Engineer: The target is kinesin light chain from Rotaria, possibly just one domain of it: MAMFYNNIGIIYREEKKYFEALDFYEKSLAIDNKHLPADHPNLGTSYNNVGIVHYCLDHYDLALDHYNRSLKIRLKSLPAQHPDISMTYENMGLVYEYKVEMG

The starting nanobody is: EVQLVESGGGLVQPGGSLTLSCAASGFTISNYILAWYRQAPGKKRELVAGVDDEGYVAYMDSVKGRFTISRDNAKNSVYLQMNSLRAEDTAVYYCAAFSLDPSPKNFQYWGQGTLVTVSS

The predicted pose of the binder on its target:
Amino acid sequence: MAMFYNNIGIIYREEKKYFEALDFYEKSLAIDNKHLPADHPNLGTSYNNVGIVHYCLDHYDLALDHYNRSLKIRLKSLPAQHPDISMTYENMGLVYEYKVEMG
Amino acid sequence: EVQLVESGGGLVQPGGSLTLSCAASGFTISNYILAWYRQAPGKKRELVAGVDDEGYVAYMDSVKGRFTISRDNAKNSVYLQMNSLRAEDTAVYYCAAFSLDPSPKNFQYWGQGTLVTVSS
């Protein structure tokens, strides 16, 4: 069920239907939170994906909240040079660059 | 007032070393993920190194083995030891702190940057 909702979320995100993507990602995340340990790598991926959609919706505090949750899991569960760690950090840096320009 | 203040930047020859320091004031770093980023002219800001509250670290590939991030919660500071510096390491280096609090006043704090120039 979680994988099915996540795959639908990906399709909507690629179509730039961000509110629909968010709805399905949140359903997927809710299932994973019930069934996976809090530090499971799949939760790291799920939090990062929700963060991306919030960023695309200009929801920057929510994007950072989800990126921070993802990063905490990824730093603990992945090797230090894993590209998913760098990806989450880069996403967090993008939020700062937007705020400075609007600022 | 909340601040992150970087120091230790400067001019250094290729192969040289520098230690960057970042001191936090107005908050304590104990519940934050800390990071150093850098930005070269005409390029986007990129991660250099990060460390969380438990000491788990990350490094970009090009700096592994040359740079070391560390944190000292008692001094409320984060450091970047940079060895074997190369021309491509020339950039403004920024300290950042990202809150682990689920409902913080601010999710992130950034410093103003310190310039590192590597040239002969």

Where do they meet?

Analyst: The structures, and all the effects on binding described here, are a model's predictions, with no laboratory measurement behind them. Numbering runs sequentially along each chain. The site is mostly helical. Nanobody framework residues Tyr37, Arg45, Leu47 and Trp110 cover the target from Tyr89 to Glu97, and CDR1 also rests on Tyr89. In CDR2, Asp52, Asp53 and Glu54 form salt bridges with target Lys72, while CDR3 reaches target Asp61, Leu64, Asn68 and Met92. This design is our first parent, meaning the best so far, against which a mutant is compared.

Engineer: What happens with tryptophan in place of Asp52 and leucine in place of Tyr56, both in CDR2?

Analyst: Predicted affinity falls sharply. In the parent, Asp52 pairs with target Lys72 and touches Leu75, while Tyr56 lies against target Leu75 and Lys76. The mutant cannot be placed reliably. Trading a salt bridge for a bulky ring may hurt, but the substitutions cannot be judged separately.

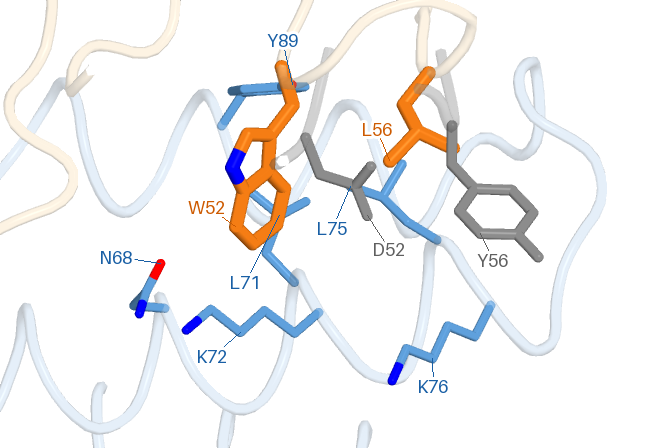
Tryptophan in place of Asp52 and leucine in place of Tyr56 near target Lys72, Leu75 and Lys76, with old side chains gray, new ones orange and target residues blue. The close-ups each come from a single predicted structure, whose polar contacts are dashed; the discussion ignores those that don't recur across predictions.

Engineer: And tryptophan in place of Glu54?

Analyst: That brings a large fall in predicted affinity. Glu54 forms a salt bridge from CDR2 to target Lys72, which a neutral indole cannot do. No dependable binding arrangement emerges, and either the lost charge or the added bulk could be responsible.

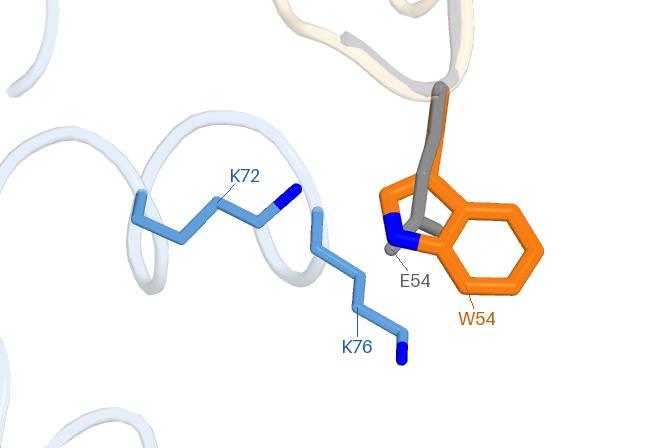
Tryptophan in place of Glu54, overlaid on the parent's pose near target Lys72 and Lys76.

Engineer: What about histidine in place of Ile33 in CDR1, with lysine in place of Gly50 in CDR2?

Analyst: Predicted affinity falls steeply. Ile33 sits against target Leu71, Leu75 and Tyr89, and Gly50 just grazes that tyrosine. The mutant's position is uncertain, but a polar ring and a long charged chain plausibly suit this hydrophobic patch poorly.

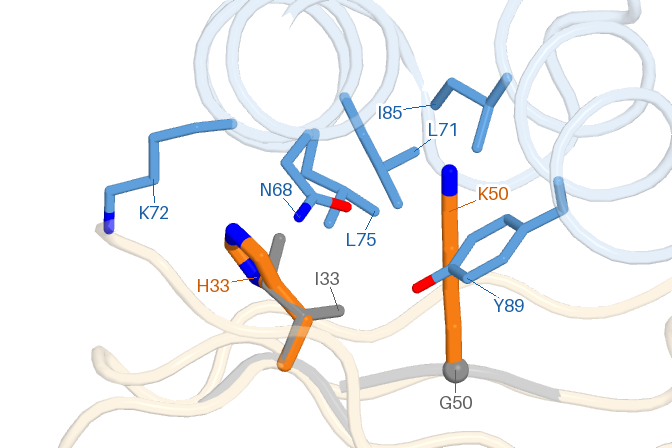
Histidine in place of Ile33 and lysine in place of Gly50, overlaid on the parent's pose near target Leu71, Leu75 and Tyr89.

Engineer: How does threonine in place of Ile33 fare, with arginine in place of Phe107 in CDR3?

Analyst: Predicted affinity rises, and this mutant becomes the parent. Phe107 lies against target Asp61, Leu64 and Asp65, a largely acidic patch. Arginine still touches Asp61 and Leu64, and adds a salt bridge to Asp61 and a hydrogen bond to its backbone. The smaller Thr33 keeps only target Tyr89, and binder Arg45 loses its backbone hydrogen bond to target Glu97. Charge matching is an appealing explanation, though either substitution may contribute.

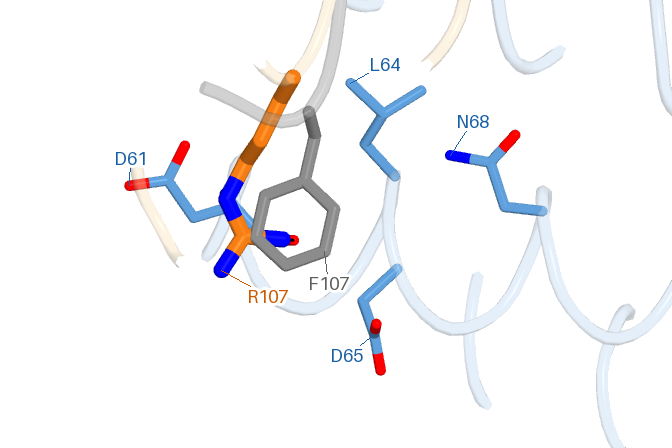
Arginine in place of Phe107 beside target Asp61, Leu64 and Asp65.

Engineer: Within CDR3, what about aspartate in place of Leu100 and phenylalanine in place of Gln108?

Analyst: The pair makes predicted affinity fall. Phe108 keeps the glutamine's contacts with target Leu64 and Tyr96 and adds Lys99. Leu100 only brushes target Lys72, and aspartate only brushes that lysine and Asn68. Meanwhile, binder Arg107 loses all contact with target Asp61, which may outweigh the extra packing.

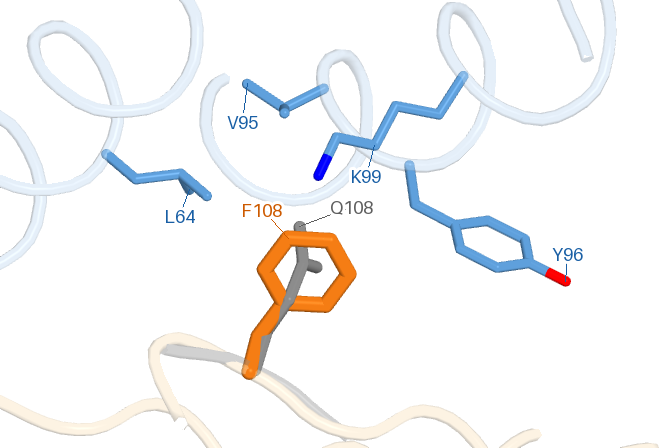
Phenylalanine in place of Gln108 near target Leu64, Tyr96 and Lys99.

Engineer: And methionine in place of Phe98, with alanine in place of Ser99?

Analyst: Predicted affinity falls here too. Phe98 touches target Leu64 and Met92, whereas methionine touches Tyr89 and Met92. Binder position 99 keeps its backbone hydrogen bond to target Asn68. Binder Pro102 gains contact with target Asp65, and binder Gln108 a hydrogen bond to the backbone of target Met92, so the contacts do not readily explain the decline.

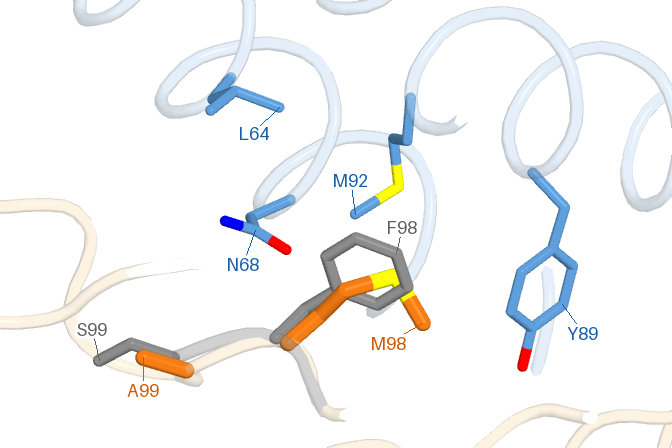
Methionine in place of Phe98 and alanine in place of Ser99 near target Leu64, Asn68, Tyr89 and Met92.

Engineer: Suppose we have isoleucine in place of Thr33 and leucine in place of Arg107.

Analyst: Predicted affinity falls a long way. Isoleucine restores the starting residue beside target Tyr89, while leucine cannot reproduce arginine's salt bridge or hydrogen bond with target Asp61. There is no trustworthy pose, and this pair alone cannot tell us how the cost divides.

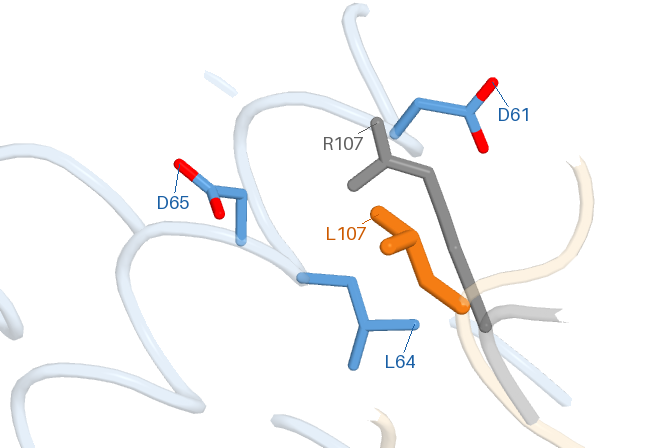
Leucine in place of Arg107 near target Asp61, Leu64 and Asp65.

Engineer: What do arginine in place of Glu54 and lysine in place of Phe98 do?

Analyst: They produce a steep fall in predicted affinity. The mutant's contacts are unresolved, but in the parent's geometry arginine would face target Lys72 with a like charge, replacing a salt bridge. Lysine would bring a charge to where Phe98 meets the hydrophobic target residues Leu64 and Met92. Either could be costly.

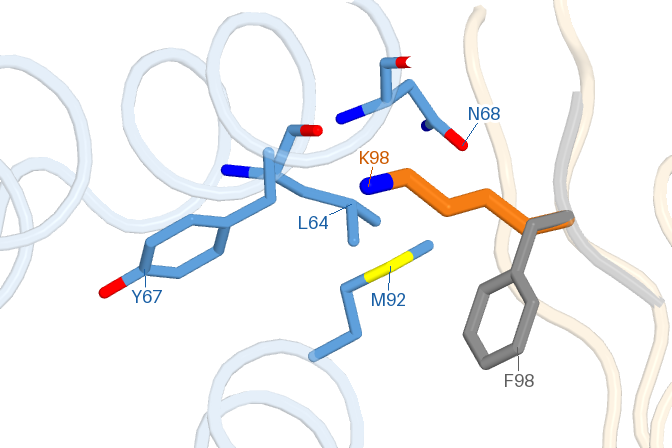
Lysine in place of Phe98, overlaid on the parent's pose near target Leu64 and Met92.

Engineer: How about methionine in place of Gly50 and lysine in place of Arg107?

Analyst: Predicted affinity falls heavily, and the model finds no convincing placement. Methionine may crowd target Tyr89, which glycine scarcely reaches. Lysine keeps the positive charge but may not match arginine's hydrogen bonding with target Asp61.

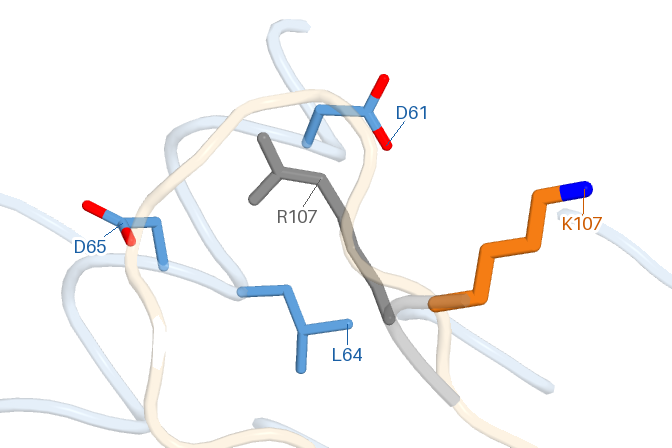
Lysine in place of Arg107, overlaid on the parent's pose near target Asp61, Leu64 and Asp65.

Engineer: What does isoleucine in place of Asp52 do alone?

Analyst: It is enough for a large fall in predicted affinity. Aspartate pairs with target Lys72 and lies against Leu75. Isoleucine might seem a good neighbor for that leucine, yet the complex becomes uncertain. Together with the earlier tryptophan mutant, this suggests that a small acidic side chain suits the position better than a hydrophobic one.

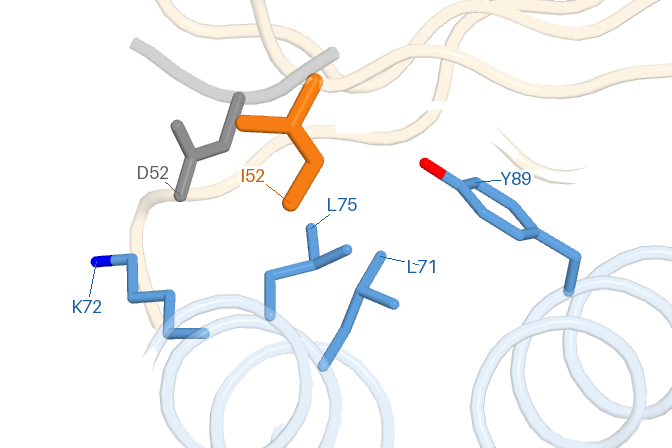
Isoleucine in place of Asp52 near target Lys72 and Leu75.

Engineer: And methionine in place of Glu54, with arginine in place of Tyr56?

Analyst: Predicted affinity falls far below the parent's. Methionine cannot keep the salt bridge to target Lys72, and arginine replaces a ring resting on target Leu75 and Lys76. CDR2 thus becomes less negative beside these lysines, which may matter, but there is no reliable pose and neither substitution is isolated.

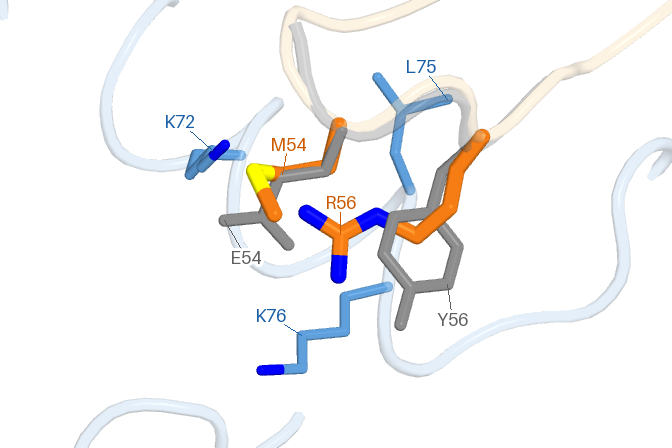
Arginine in place of Tyr56 and methionine in place of Glu54, overlaid on the parent's pose near target Lys72, Leu75 and Lys76.

Engineer: What about glutamate in place of Leu100?

Analyst: There is a sharp fall in predicted affinity. Leu100 makes only glancing contact with target Lys72, and although glutamate could in principle pair with it, no credible complex results. So light a contact does not explain so large an effect.

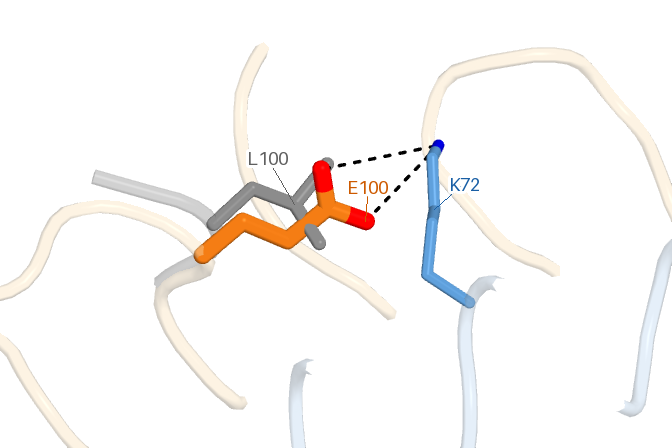
Glutamate in place of Leu100 near target Lys72.

Engineer: What happens with leucine in place of Arg107 by itself?

Analyst: Predicted affinity falls. Leucine still touches target Asp61 and Leu64, but the salt bridge and hydrogen bond are gone, suggesting that those polar interactions matter. The fall is smaller than when isoleucine at binder position 33 accompanies it, so threonine appears preferable there, at least alongside Leu107.

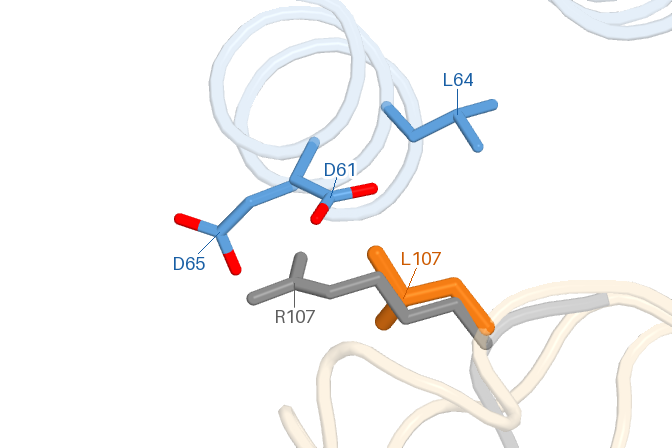
Leucine in place of Arg107 beside target Asp61, Leu64 and Asp65.

Engineer: And glutamine in place of Asp53, with aspartate in place of Arg107?

Analyst: Predicted affinity falls drastically. Glutamine removes a charge that pairs with target Lys72, and aspartate would set an acid against target Asp61, arginine's partner. Lost attraction and new repulsion are both plausible, though the mutant's placement is too doubtful to show either.

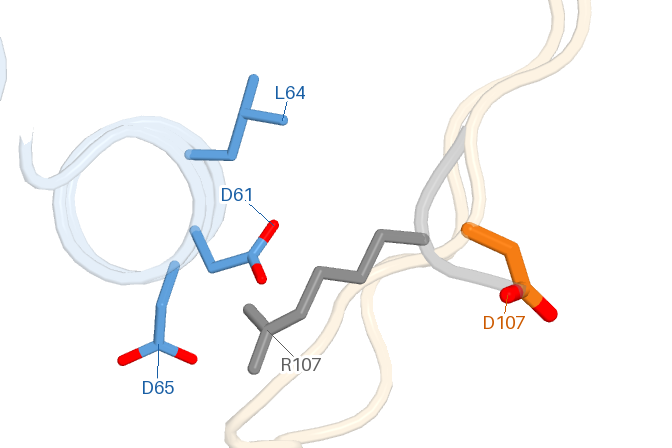
Aspartate in place of Arg107 near target Asp61, Leu64 and Asp65.

Engineer: How does aspartate in place of Phe98 fare?

Analyst: Its predicted affinity falls. Aspartate keeps contact with target Met92 but loses Leu64, while binder Gln108 gains a hydrogen bond to the Met92 backbone. The methionine and lysine mutants also decline, albeit with accompanying substitutions, so this hydrophobic spot seems to prefer the aromatic ring.

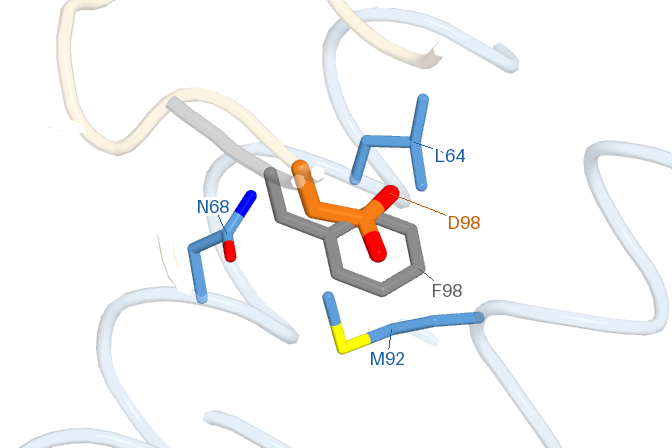
Aspartate in place of Phe98 near target Leu64, Asn68 and Met92.

Engineer: What about phenylalanine in place of Ala58, in CDR2?

Analyst: Predicted affinity rises. Alanine reaches only target Ile85, whereas the ring spreads across Gln81, Ile85, Ser86 and Tyr89. Binder Tyr37 also gains contact with target Gly93. The broader packing probably outweighs a lost backbone hydrogen bond between binder Tyr59 and target Ala80. Phe58 joins Thr33 and Arg107 in the parent.

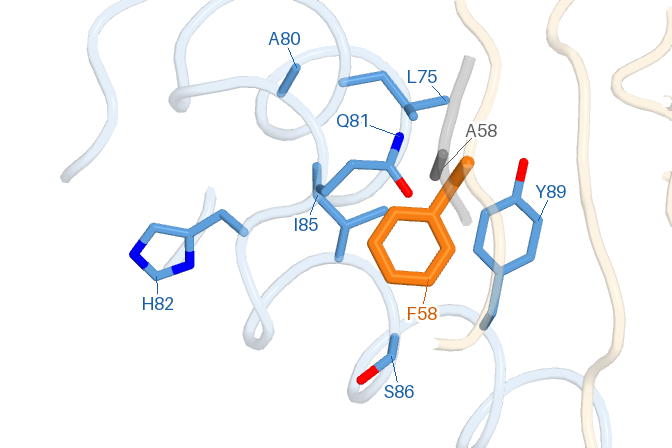
Phenylalanine in place of Ala58 near target Gln81, Ile85, Ser86 and Tyr89.

Engineer: And aspartate in place of both Leu100 and Lys105, in CDR3?

Analyst: That makes predicted affinity fall. In this parent Leu100 rests on target Asn68 and Arg69, while aspartate merely skims them and Asp65. Binder position 105 has no consistent contact before or after, and binder Glu54 loses its salt bridge to target Lys72. Every mutant with an acid at position 100 declines, which suggests that leucine suits it better, though the charge reversal at 105 may contribute here.

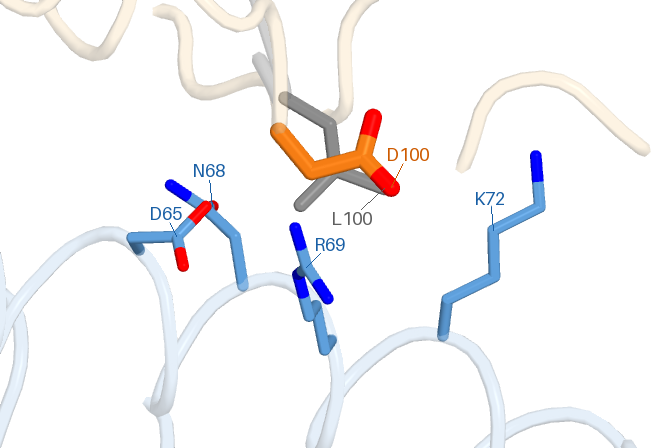
Aspartate in place of Leu100 near target Asp65, Asn68 and Arg69.

Engineer: What do arginine in place of Tyr56 and tryptophan in place of Ser99 do?

Analyst: Predicted affinity rises, and both are kept. Arg56 preserves the packing against target Leu75 and Lys76 and adds a hydrogen bond to the Leu75 backbone. Trp99 retains serine's backbone hydrogen bond to target Asn68. Binder Leu100 gains target Leu71 and Lys72, and binder Leu47 gains packing against target Glu90. In exchange, binder Asp53 and Glu54 lose their salt bridges to Lys72, and Phe58 leaves target Tyr89. Neither substitution can take sole credit. Arg56 also appears in the steep decline with Met54, so its partner substitution or its parent seems to matter.

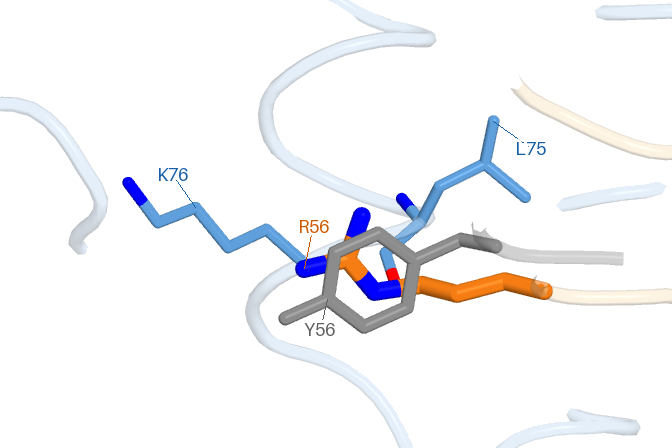
Arginine in place of Tyr56 beside target Leu75 and Lys76.

Engineer: Which design is best overall?

Analyst: That mutant, carrying Thr33, Arg56, Phe58, Trp99 and Arg107. Its predicted affinity is far above the starting design's, and its interface is modelled with moderate confidence. Its sequence is: EVQLVESGGGLVQPGGSLTLSCAASGFTISNYTLAWYRQAPGKKRELVAGVDDEGRVFYMDSVKGRFTISRDNAKNSVYLQMNSLRAEDTAVYYCAAFWLDPSPKNRQYWGQGTLVTVSS

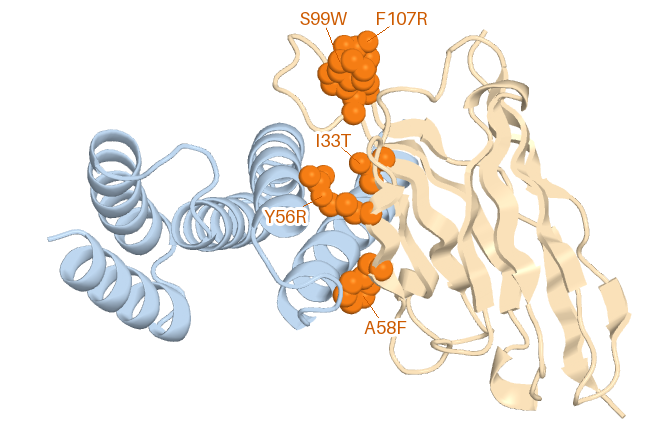
The whole final complex, with the target pale blue, the binder pale orange and side chains that differ from the start as orange spheres.

Engineer: So what does this target want from a binder?

Analyst: The predictions favor broad, largely hydrophobic packing along its helices. Binder Thr33, Ala35, Tyr37, Leu47 and Phe98 surround target Tyr89, and binder Arg45 and Trp110 cover target Tyr96, though of these only positions 33 and 98 are varied. They favor phenylalanine at 98 against target Met92, phenylalanine at 58 over target Gln81, Ile85 and Ser86, and leucine at 100 beside target Asn68, Leu71 and Lys72. Arg56 and Trp99 are favored as a pair.

They also favor keeping the CDR2 acids, especially Asp52 and Glu54, and arginine at 107. Charge matching is the likely reason, but the individual salt bridges are uncertain: in the final model, binder Asp101 takes over the pairing with target Lys72, and Arg107 no longer shows a steady contact. The predictions argue against hydrophobic replacements at 52 or 54, a charge at 98, an acid at 100 and giving up Arg107. Long side chains at 50 look unfavorable too, though that rests only on paired substitutions.